Target, an exosome subunit from Euryarchaeota (possibly one domain of the full protein): MFHWLEVRAFCHATEDEEKVVAAMRTVLPEGEIRREKLGGHFGNPIVSLVARTERAADIRAVWCRLAQALGRDEILRGVAARLDEDAVFHMRLDKQRAFGGELTPAAEGDVIDVRAKVAAYPKKPEVVGRVFREFVEAL
Starting binder, a nanobody of 117 residues: QVQLQESGGGLVQPGGSLRLSCAASGSISSNSIVGWYRQAPGKQREPVAISLTEDITEYAEPVKGRFTISRDNAQNKVYLQMNSLKPEDTAVYYCWLKKIGSRPESWGQGTQVTVSS

Modelled complex:
């Protein structure tokens, strides 16, 4: 159903990286987190943190957790707007509320970005959207 | 590899404005970090403005309040609005893109900005 799922967050110089990682692990509890230091050229480094999985069971578990926290209707609301041209679905969560253990949708800004590559053929928006909707409805 | 093409450079008087554009040959997405660097003659290339997302930007101290980076992901474009230009801003400006998880980074060929009376 999916080729991969990633969880990305930025850790600003004023933030506790362990707390950012813990918030990411609420979504994807296992797997390697790749860490990349950015923005050091401005004196206030920002760290990019990416957790990734290609395991179908892990990806399903993430969607089950999100469905329990947000509801299937929230995940399915505006699917076309959340799918990009590469068949990647984006679910963005409020990073600050996630520090307190609350999973809440966010549109843009400083978010926990959950990205999943939908396995669909052909890769047309209507096909990808249908495959994703069927998956979420069957959770 | 994404190819980047800058435009909009030129000669401008102190206090003037320029808008630099950067066209990307591939997709710019929320997983793309984009930015502008500059290099004055005889100096090291230095970062000017970085857009981590459409809403999260960082600027070098000498340009804060004068320069604004923006991006148009739908058009695969990155912009740098430069206001209140000073002779010290004279440099070749380079567009820069980094896609997390794909490859390290891409650079444009540069566009000359000259601020002189």

Residues are numbered sequentially along each chain as shown, not by an antibody scheme. The site on the target combines strands, which carry Arg8, Phe10 and Glu36, with loops that carry Leu38, Phe42, Ile46 and the stretch from Glu108 to Asp110. It therefore offers greasy patches beside charges of both signs. In the starting model, the binder's Ile33 (CDR1), Ile50 and Leu52 (CDR2) and Ile100 (CDR3) cover greasy target residues, while its Lys98 (CDR3) forms a salt bridge with the target's Glu36. Structures and verdicts on binding alike are computed here; nothing has been measured. Each trial alters the template, meaning the best design so far, and a change is kept only if the prediction favors it.

Trial 1 makes the change p.Ile33Arg in CDR1. The variant is expected to be a weaker binder than the template, which stays as it is. Ile33 rests against the target's Leu38; the model cannot place Arg33 with confidence, so its new contacts are unknown. A likely reason is that a charged side chain is a poor substitute for a greasy one beside a leucine.

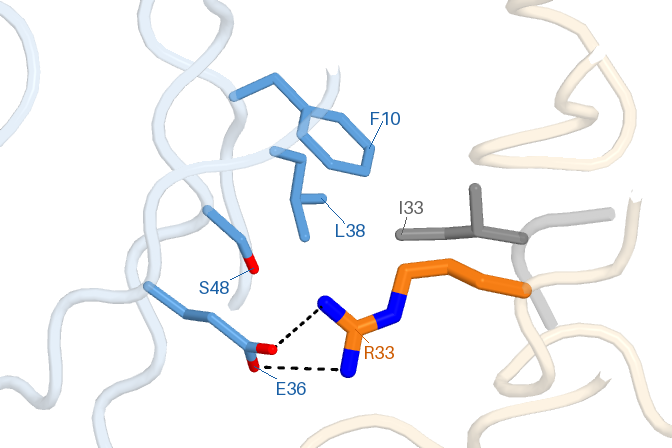
Close-up of p.Ile33Arg, with the target's Phe10, Glu36, Leu38 and Ser48 drawn. Throughout, dashed lines are the polar contacts of just the one model drawn; the text follows the consensus of the predictions, so the two can differ.

Trial 2 pairs p.Glu58Thr with p.Tyr59Trp, both in CDR2. Together they bring a predicted loss of binding, and neither is kept. In the template, Glu58 lies against the target's Phe42 and Ile46, and Tyr59 only grazes Phe42. The variant has no reliable modelled placement. Threonine is shorter than glutamate and may cover less of that patch, but the trial cannot say which change does the harm.

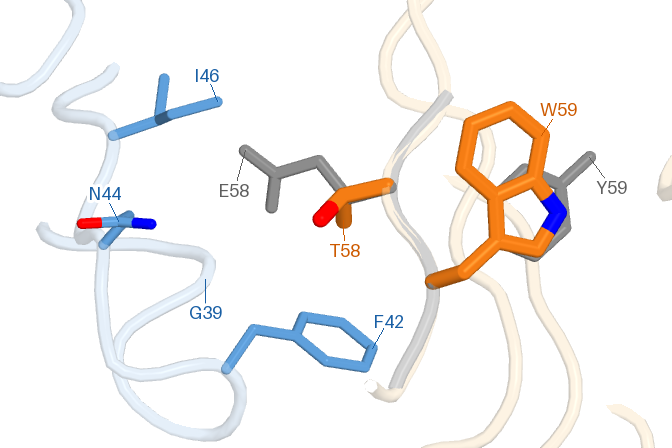
Close-up of p.Glu58Thr and p.Tyr59Trp, with the variant laid onto the earlier design's pose and the target's Gly39, Phe42, Asn44 and Ile46 drawn.

Trial 3 tests p.Ile56Lys in CDR2. The change is predicted to weaken binding, so Ile56 remains. That isoleucine sits against the target's Gly109 and Asp110, and the model gives no trustworthy position for the lysine. The nearby Asp110 might seem to invite a positive charge, but that attraction apparently does not make up for what is lost.

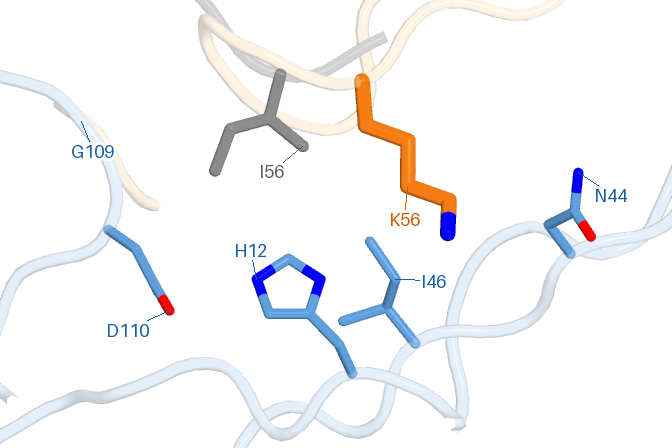
Close-up of p.Ile56Lys, with the target's His12, Asn44, Ile46, Gly109 and Asp110 drawn.

Trial 4 combines p.Ser29Thr in CDR1 with p.Ile56Tyr in CDR2. This variant is expected to be a stronger binder, and both changes enter the template. Tyr56 keeps the contact with the target's Gly109 and Asp110 and adds packing and a hydrogen bond to His12. Thr29 makes only a faint contact with Asp86, where Ser29 had none that lasted. Asp55 also gains a backbone-to-backbone hydrogen bond with Gly109. Tyrosine's mix of aromatic surface and polarity probably suits His12, though the two changes are not tested apart.

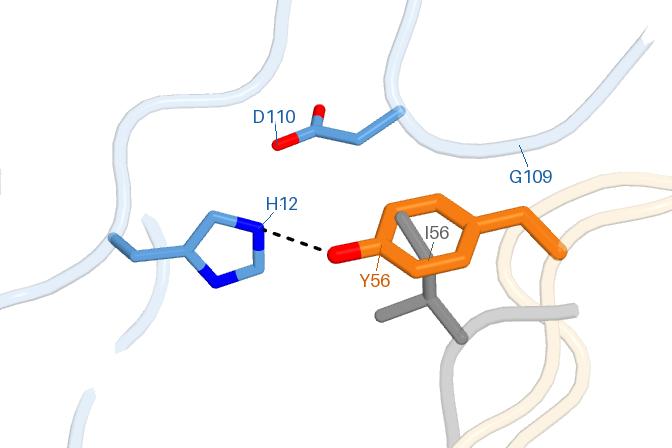
Close-up of p.Ile56Tyr, with the target's His12, Gly109 and Asp110 drawn.

Trial 5 makes the change p.Ile28Pro in CDR1. Here the modelled interaction gets much weaker, and the template stands. Ile28 has only a marginal contact with the target's Glu85, and the variant's pose is too uncertain to read. Lost contact hardly explains so large a drop; proline's stiffening of the loop backbone is one possible cause.

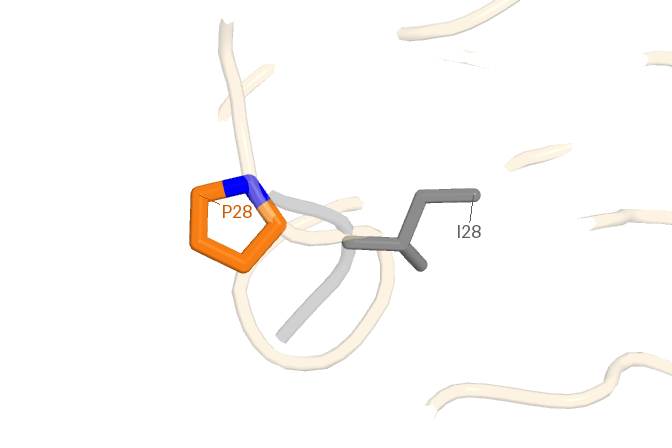
Close-up of p.Ile28Pro, with the variant laid onto the earlier design's pose and no target residue close enough to be drawn.

Trial 6 replaces a neutral side chain with an acidic one in CDR1, p.Asn31Asp. It gives a predicted gain, and Asp31 joins the template. Asn31 hydrogen-bonds to the target's Arg8 and Arg115; Asp31 forms salt bridges with both. The costs are a like charge near the target's Glu6 and the loss of Ile100's packing on Arg8. A full negative charge facing two arginines plausibly outweighs them.

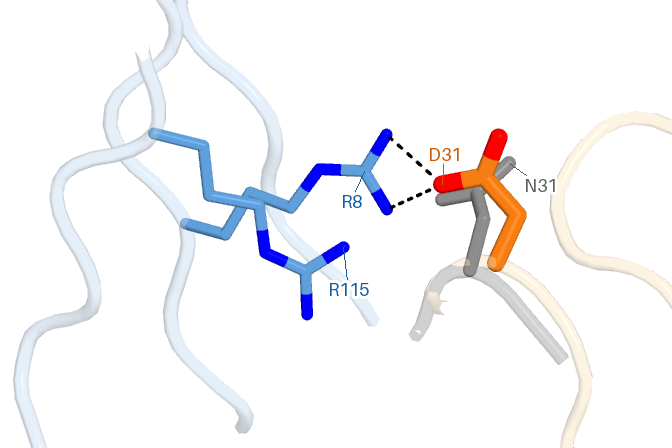
Close-up of p.Asn31Asp, with the target's Arg8 and Arg115 drawn.

Trial 7 joins p.Tyr56Leu in CDR2 to p.Lys99Arg in CDR3. The pair is predicted to weaken binding and is dropped. In the current template, Tyr56 packs on the target's Phe10, His12, Gly109 and Asp110 and hydrogen-bonds to His12; Leu56 keeps only Asp110. Residue 99 has no steady contact either way. The backbone hydrogen bonds from Ser30 to Arg115 and from Asp55 to Gly109 also vanish. Leucine is greasy but cannot hydrogen-bond through its side chain, which may matter here, although the changes came together.

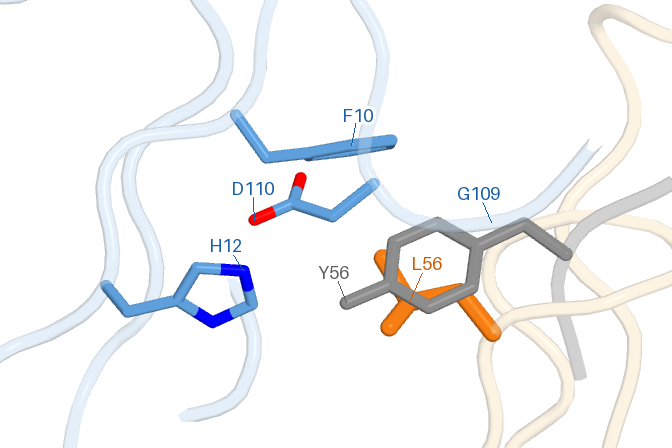
Close-up of p.Tyr56Leu, with the target's Phe10, His12, Gly109 and Asp110 drawn.

Trial 8 returns to the same CDR2 position with p.Tyr56Arg. The result is expected to be a much weaker binder, and Tyr56 stays. All of the tyrosine's contacts are put at risk, and the model does not settle on a place for the arginine. As with lysine in trial 3, a positive charge near Asp110 seems to be no substitute.

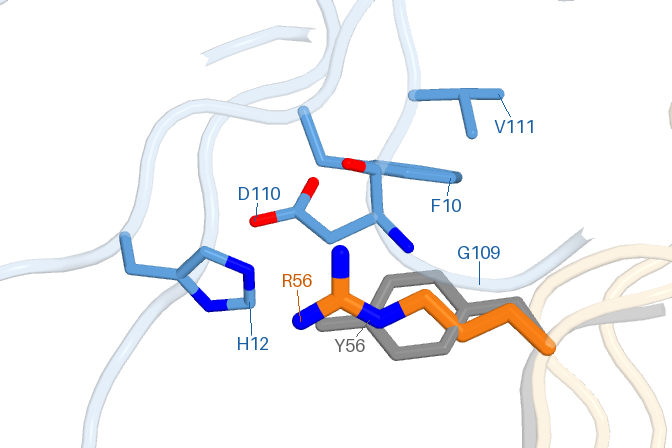
Close-up of p.Tyr56Arg, with the variant laid onto the earlier design's pose and the target's Phe10, His12, Gly109, Asp110 and Val111 drawn.

Trial 9 makes a conservative change in CDR1, p.Ile28Leu. Even so, a predicted loss follows, and the template is unchanged. Ile28's slight contact with the target's Glu85 disappears, while the binder's Pro47 gains packing on His41. These small shifts do not account for the result.

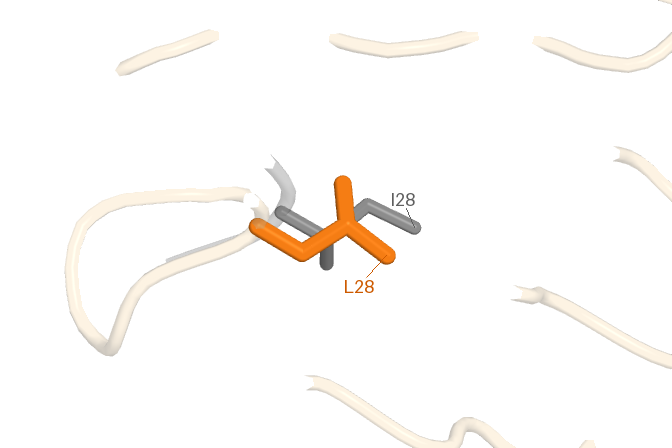
Close-up of p.Ile28Leu, with no target residue close enough to be drawn.

Trial 10 keeps the charge but lengthens the side chain in CDR2, p.Asp55Glu. Binding is predicted to weaken greatly, so Asp55 is retained. Asp55 forms a salt bridge with the target's Arg92, packs on Glu108 despite the like charge, and shares a backbone-to-backbone hydrogen bond with Gly109. Glu55 keeps only the packing on Glu108. Ser30 loses its backbone hydrogen bond to Arg115, and Tyr56 its packing on Phe10. Since the charge is the same, the extra length is the probable problem.

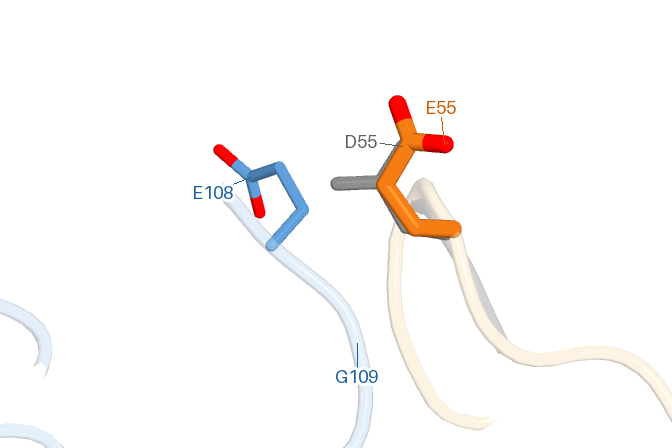
Close-up of p.Asp55Glu, with the old binder laid onto the new pose and the target's Glu108 and Gly109 drawn.

Trial 11 brings together p.Tyr56Pro and p.Glu58Asp in CDR2. The modelled interaction gets far weaker, and both changes are rejected. Tyr56 has the contacts already described, and Glu58 packs on the target's Phe42; neither replacement is placed with confidence. Proline lacks the aromatic ring and polar group of tyrosine, a plausible part of the loss, but the share due to Asp58 is unknown.

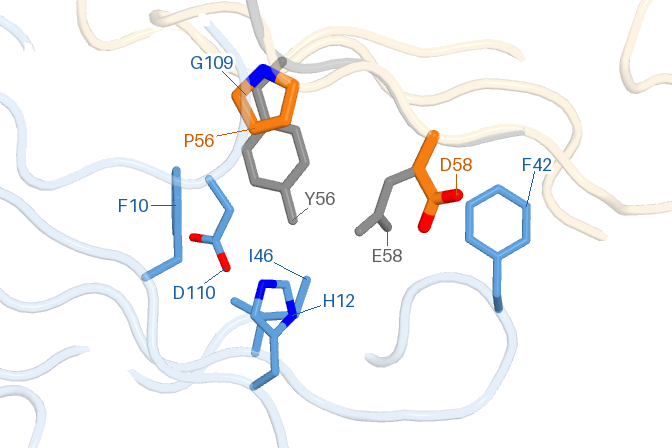
Close-up of p.Tyr56Pro and p.Glu58Asp, with the variant laid onto the earlier design's pose and the target's Phe10, His12, Phe42, Ile46, Gly109 and Asp110 drawn.

Trial 12 trims a CDR3 side chain with p.Ile100Val. The variant is expected to be a weaker binder, and Ile100 remains. Ile100 packs on the target's Phe10, whereas Val100 makes only glancing contacts with Arg8, Glu36 and Ser48. The smaller side chain probably fills the space less well.

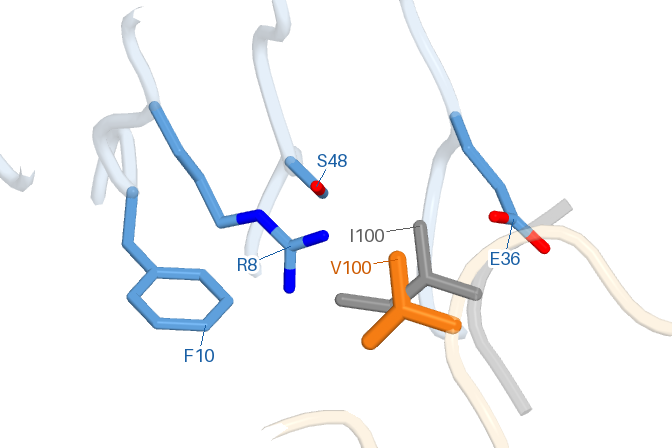
Close-up of p.Ile100Val, with the target's Arg8, Phe10, Glu36 and Ser48 drawn.

Trial 13 places two tyrosines in CDR3, p.Lys98Tyr and p.Ile100Tyr. A predicted loss results, and neither is carried forward. Tyr98 trades the salt bridge with the target's Glu36 for a hydrogen bond and adds packing on Leu38. Tyr100 packs on Arg8, Phe10 and Val50, more residues than Ile100 reaches. Gly101, however, loses its backbone hydrogen bond to Glu36. Weaker pairing with Glu36 may outweigh the added packing, though the two changes cannot be separated.

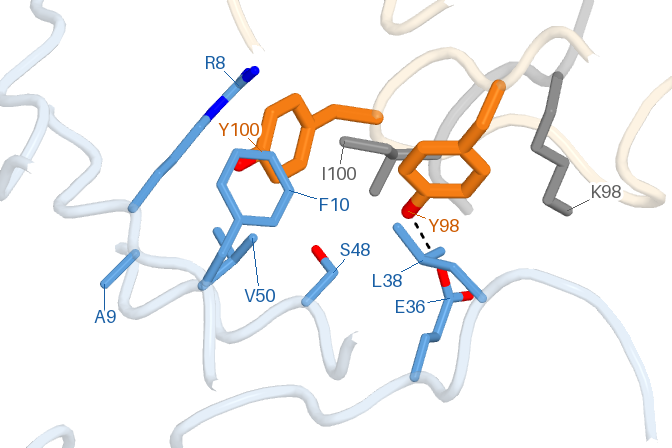
Close-up of p.Lys98Tyr and p.Ile100Tyr, with the target's Arg8, Ala9, Phe10, Glu36, Leu38, Ser48 and Val50 drawn.

Trial 14 exchanges one aromatic residue for another in CDR2, p.Tyr56Trp. It is predicted to weaken binding by a wide margin, and the template holds. Trp56 still packs on the target's Phe10, His12 and Asp110, but loses Gly109 and the hydrogen bond to His12. The backbone hydrogen bonds from Ser30 to Arg115 and from Asp55 to Gly109 go too. Aromatic surface alone seems insufficient, and tryptophan's bulk may not fit.

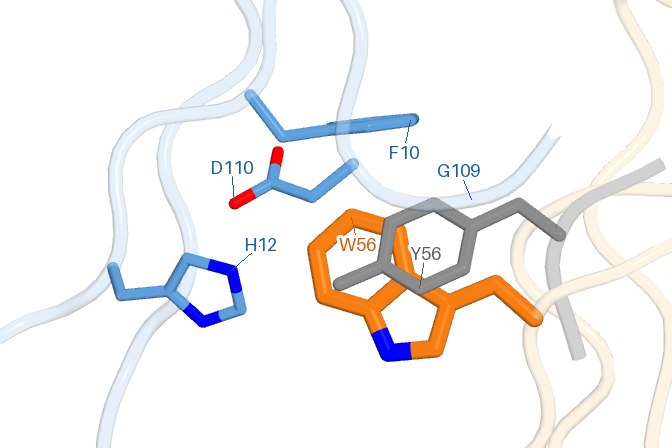
Close-up of p.Tyr56Trp, with the target's Phe10, His12, Gly109 and Asp110 drawn.

Trial 15 adds a side chain to a CDR3 glycine, p.Gly101Val. The outcome is a large predicted loss, and the glycine stays. Gly101's backbone hydrogen bond to the target's Glu36 disappears; Val101 packs on Arg34 and Val50 instead, and Ile100 comes away from Phe10. The added bulk probably disturbs this close approach.

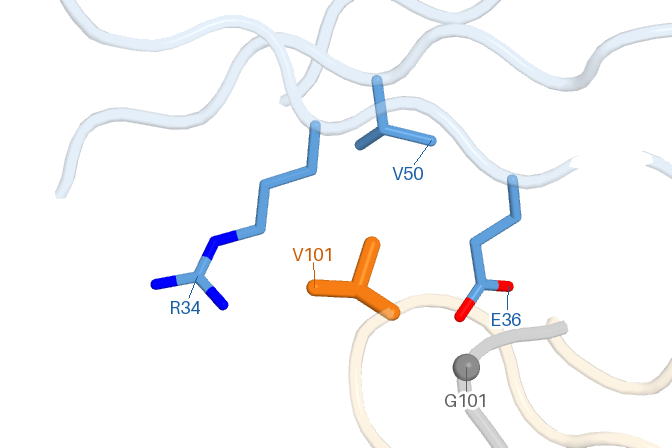
Close-up of p.Gly101Val, with the target's Arg34, Glu36 and Val50 drawn.

Trial 16 makes the change p.Ile50Tyr in CDR2. The modelled interaction gets stronger, and Tyr50 is adopted. Ile50 packs on the target's His41 and Phe42; Tyr50 packs on Leu38 and Ile46. The whole pose shifts as well: Ile33 gains Phe10, and Tyr37 gains Gly39 and Phe42, while Pro47 loses Phe42 and Asp55 its backbone hydrogen bond with Gly109. A larger aromatic side chain plausibly suits this greasy area, but the shift blurs how much is due to Tyr50's own contacts.

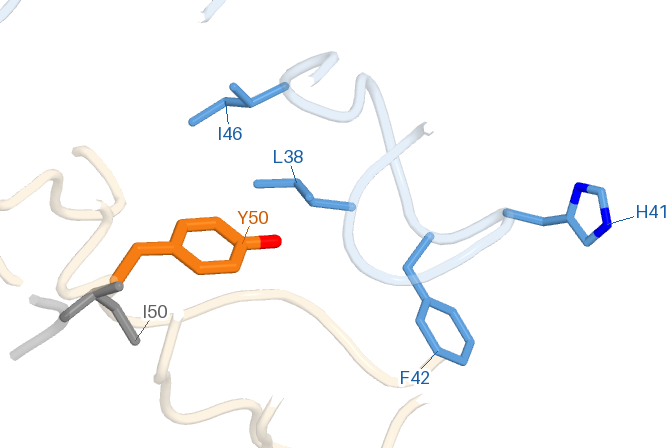
Close-up of p.Ile50Tyr, with the target's Leu38, His41, Phe42 and Ile46 drawn.

The trial 16 design is the best overall, predicted to bind much more strongly than the start. It carries p.Ser29Thr, p.Asn31Asp, p.Ile50Tyr and p.Ile56Tyr.

Final design: QVQLQESGGGLVQPGGSLRLSCAASGSITSDSIVGWYRQAPGKQREPVAYSLTEDYTEYAEPVKGRFTISRDNAQNKVYLQMNSLKPEDTAVYYCWLKKIGSRPESWGQGTQVTVSS

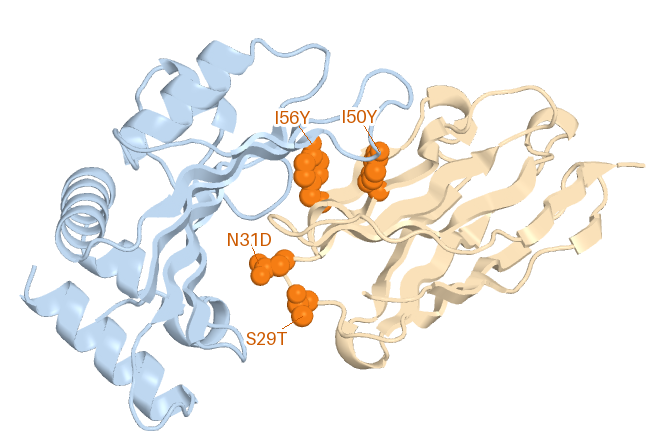
The whole final complex, with the target in pale blue, the binder in pale orange, and the side chains that differ from the start as orange spheres.

What this target wants, as far as the predictions show, is a greasy center framed by well-placed charges. Position 56 is the most thoroughly tested. Tyrosine is favored there, packing on Phe10, Gly109 and Asp110 and hydrogen-bonding to His12. Lysine, arginine and tryptophan are all predicted to be worse, as are leucine and proline, though those two were tried only alongside other changes.

Acidic side chains are favored at two binder positions: Asp31, facing Arg8 and Arg115, and Asp55, facing Arg92. At 55 the shorter acid matters, since glutamate is predicted to cost a great deal. In CDR3, the predictions favor keeping Lys98 opposite Glu36, with the caution that its replacement was tested only together with a change at 100. Gly101 is best left without a side chain.

The greasy target surface around Phe10, Leu38 and Ile46 favors isoleucine at 33, where arginine is predicted to do worse, and tyrosine at 50. Isoleucine is also favored at 100: valine looks too small, and tyrosine did not help in its paired trial. Glu58 is best kept, although it was never tested alone. Ile28 deserves caution too, because both of its replacements are predicted to hurt even though it hardly meets the target.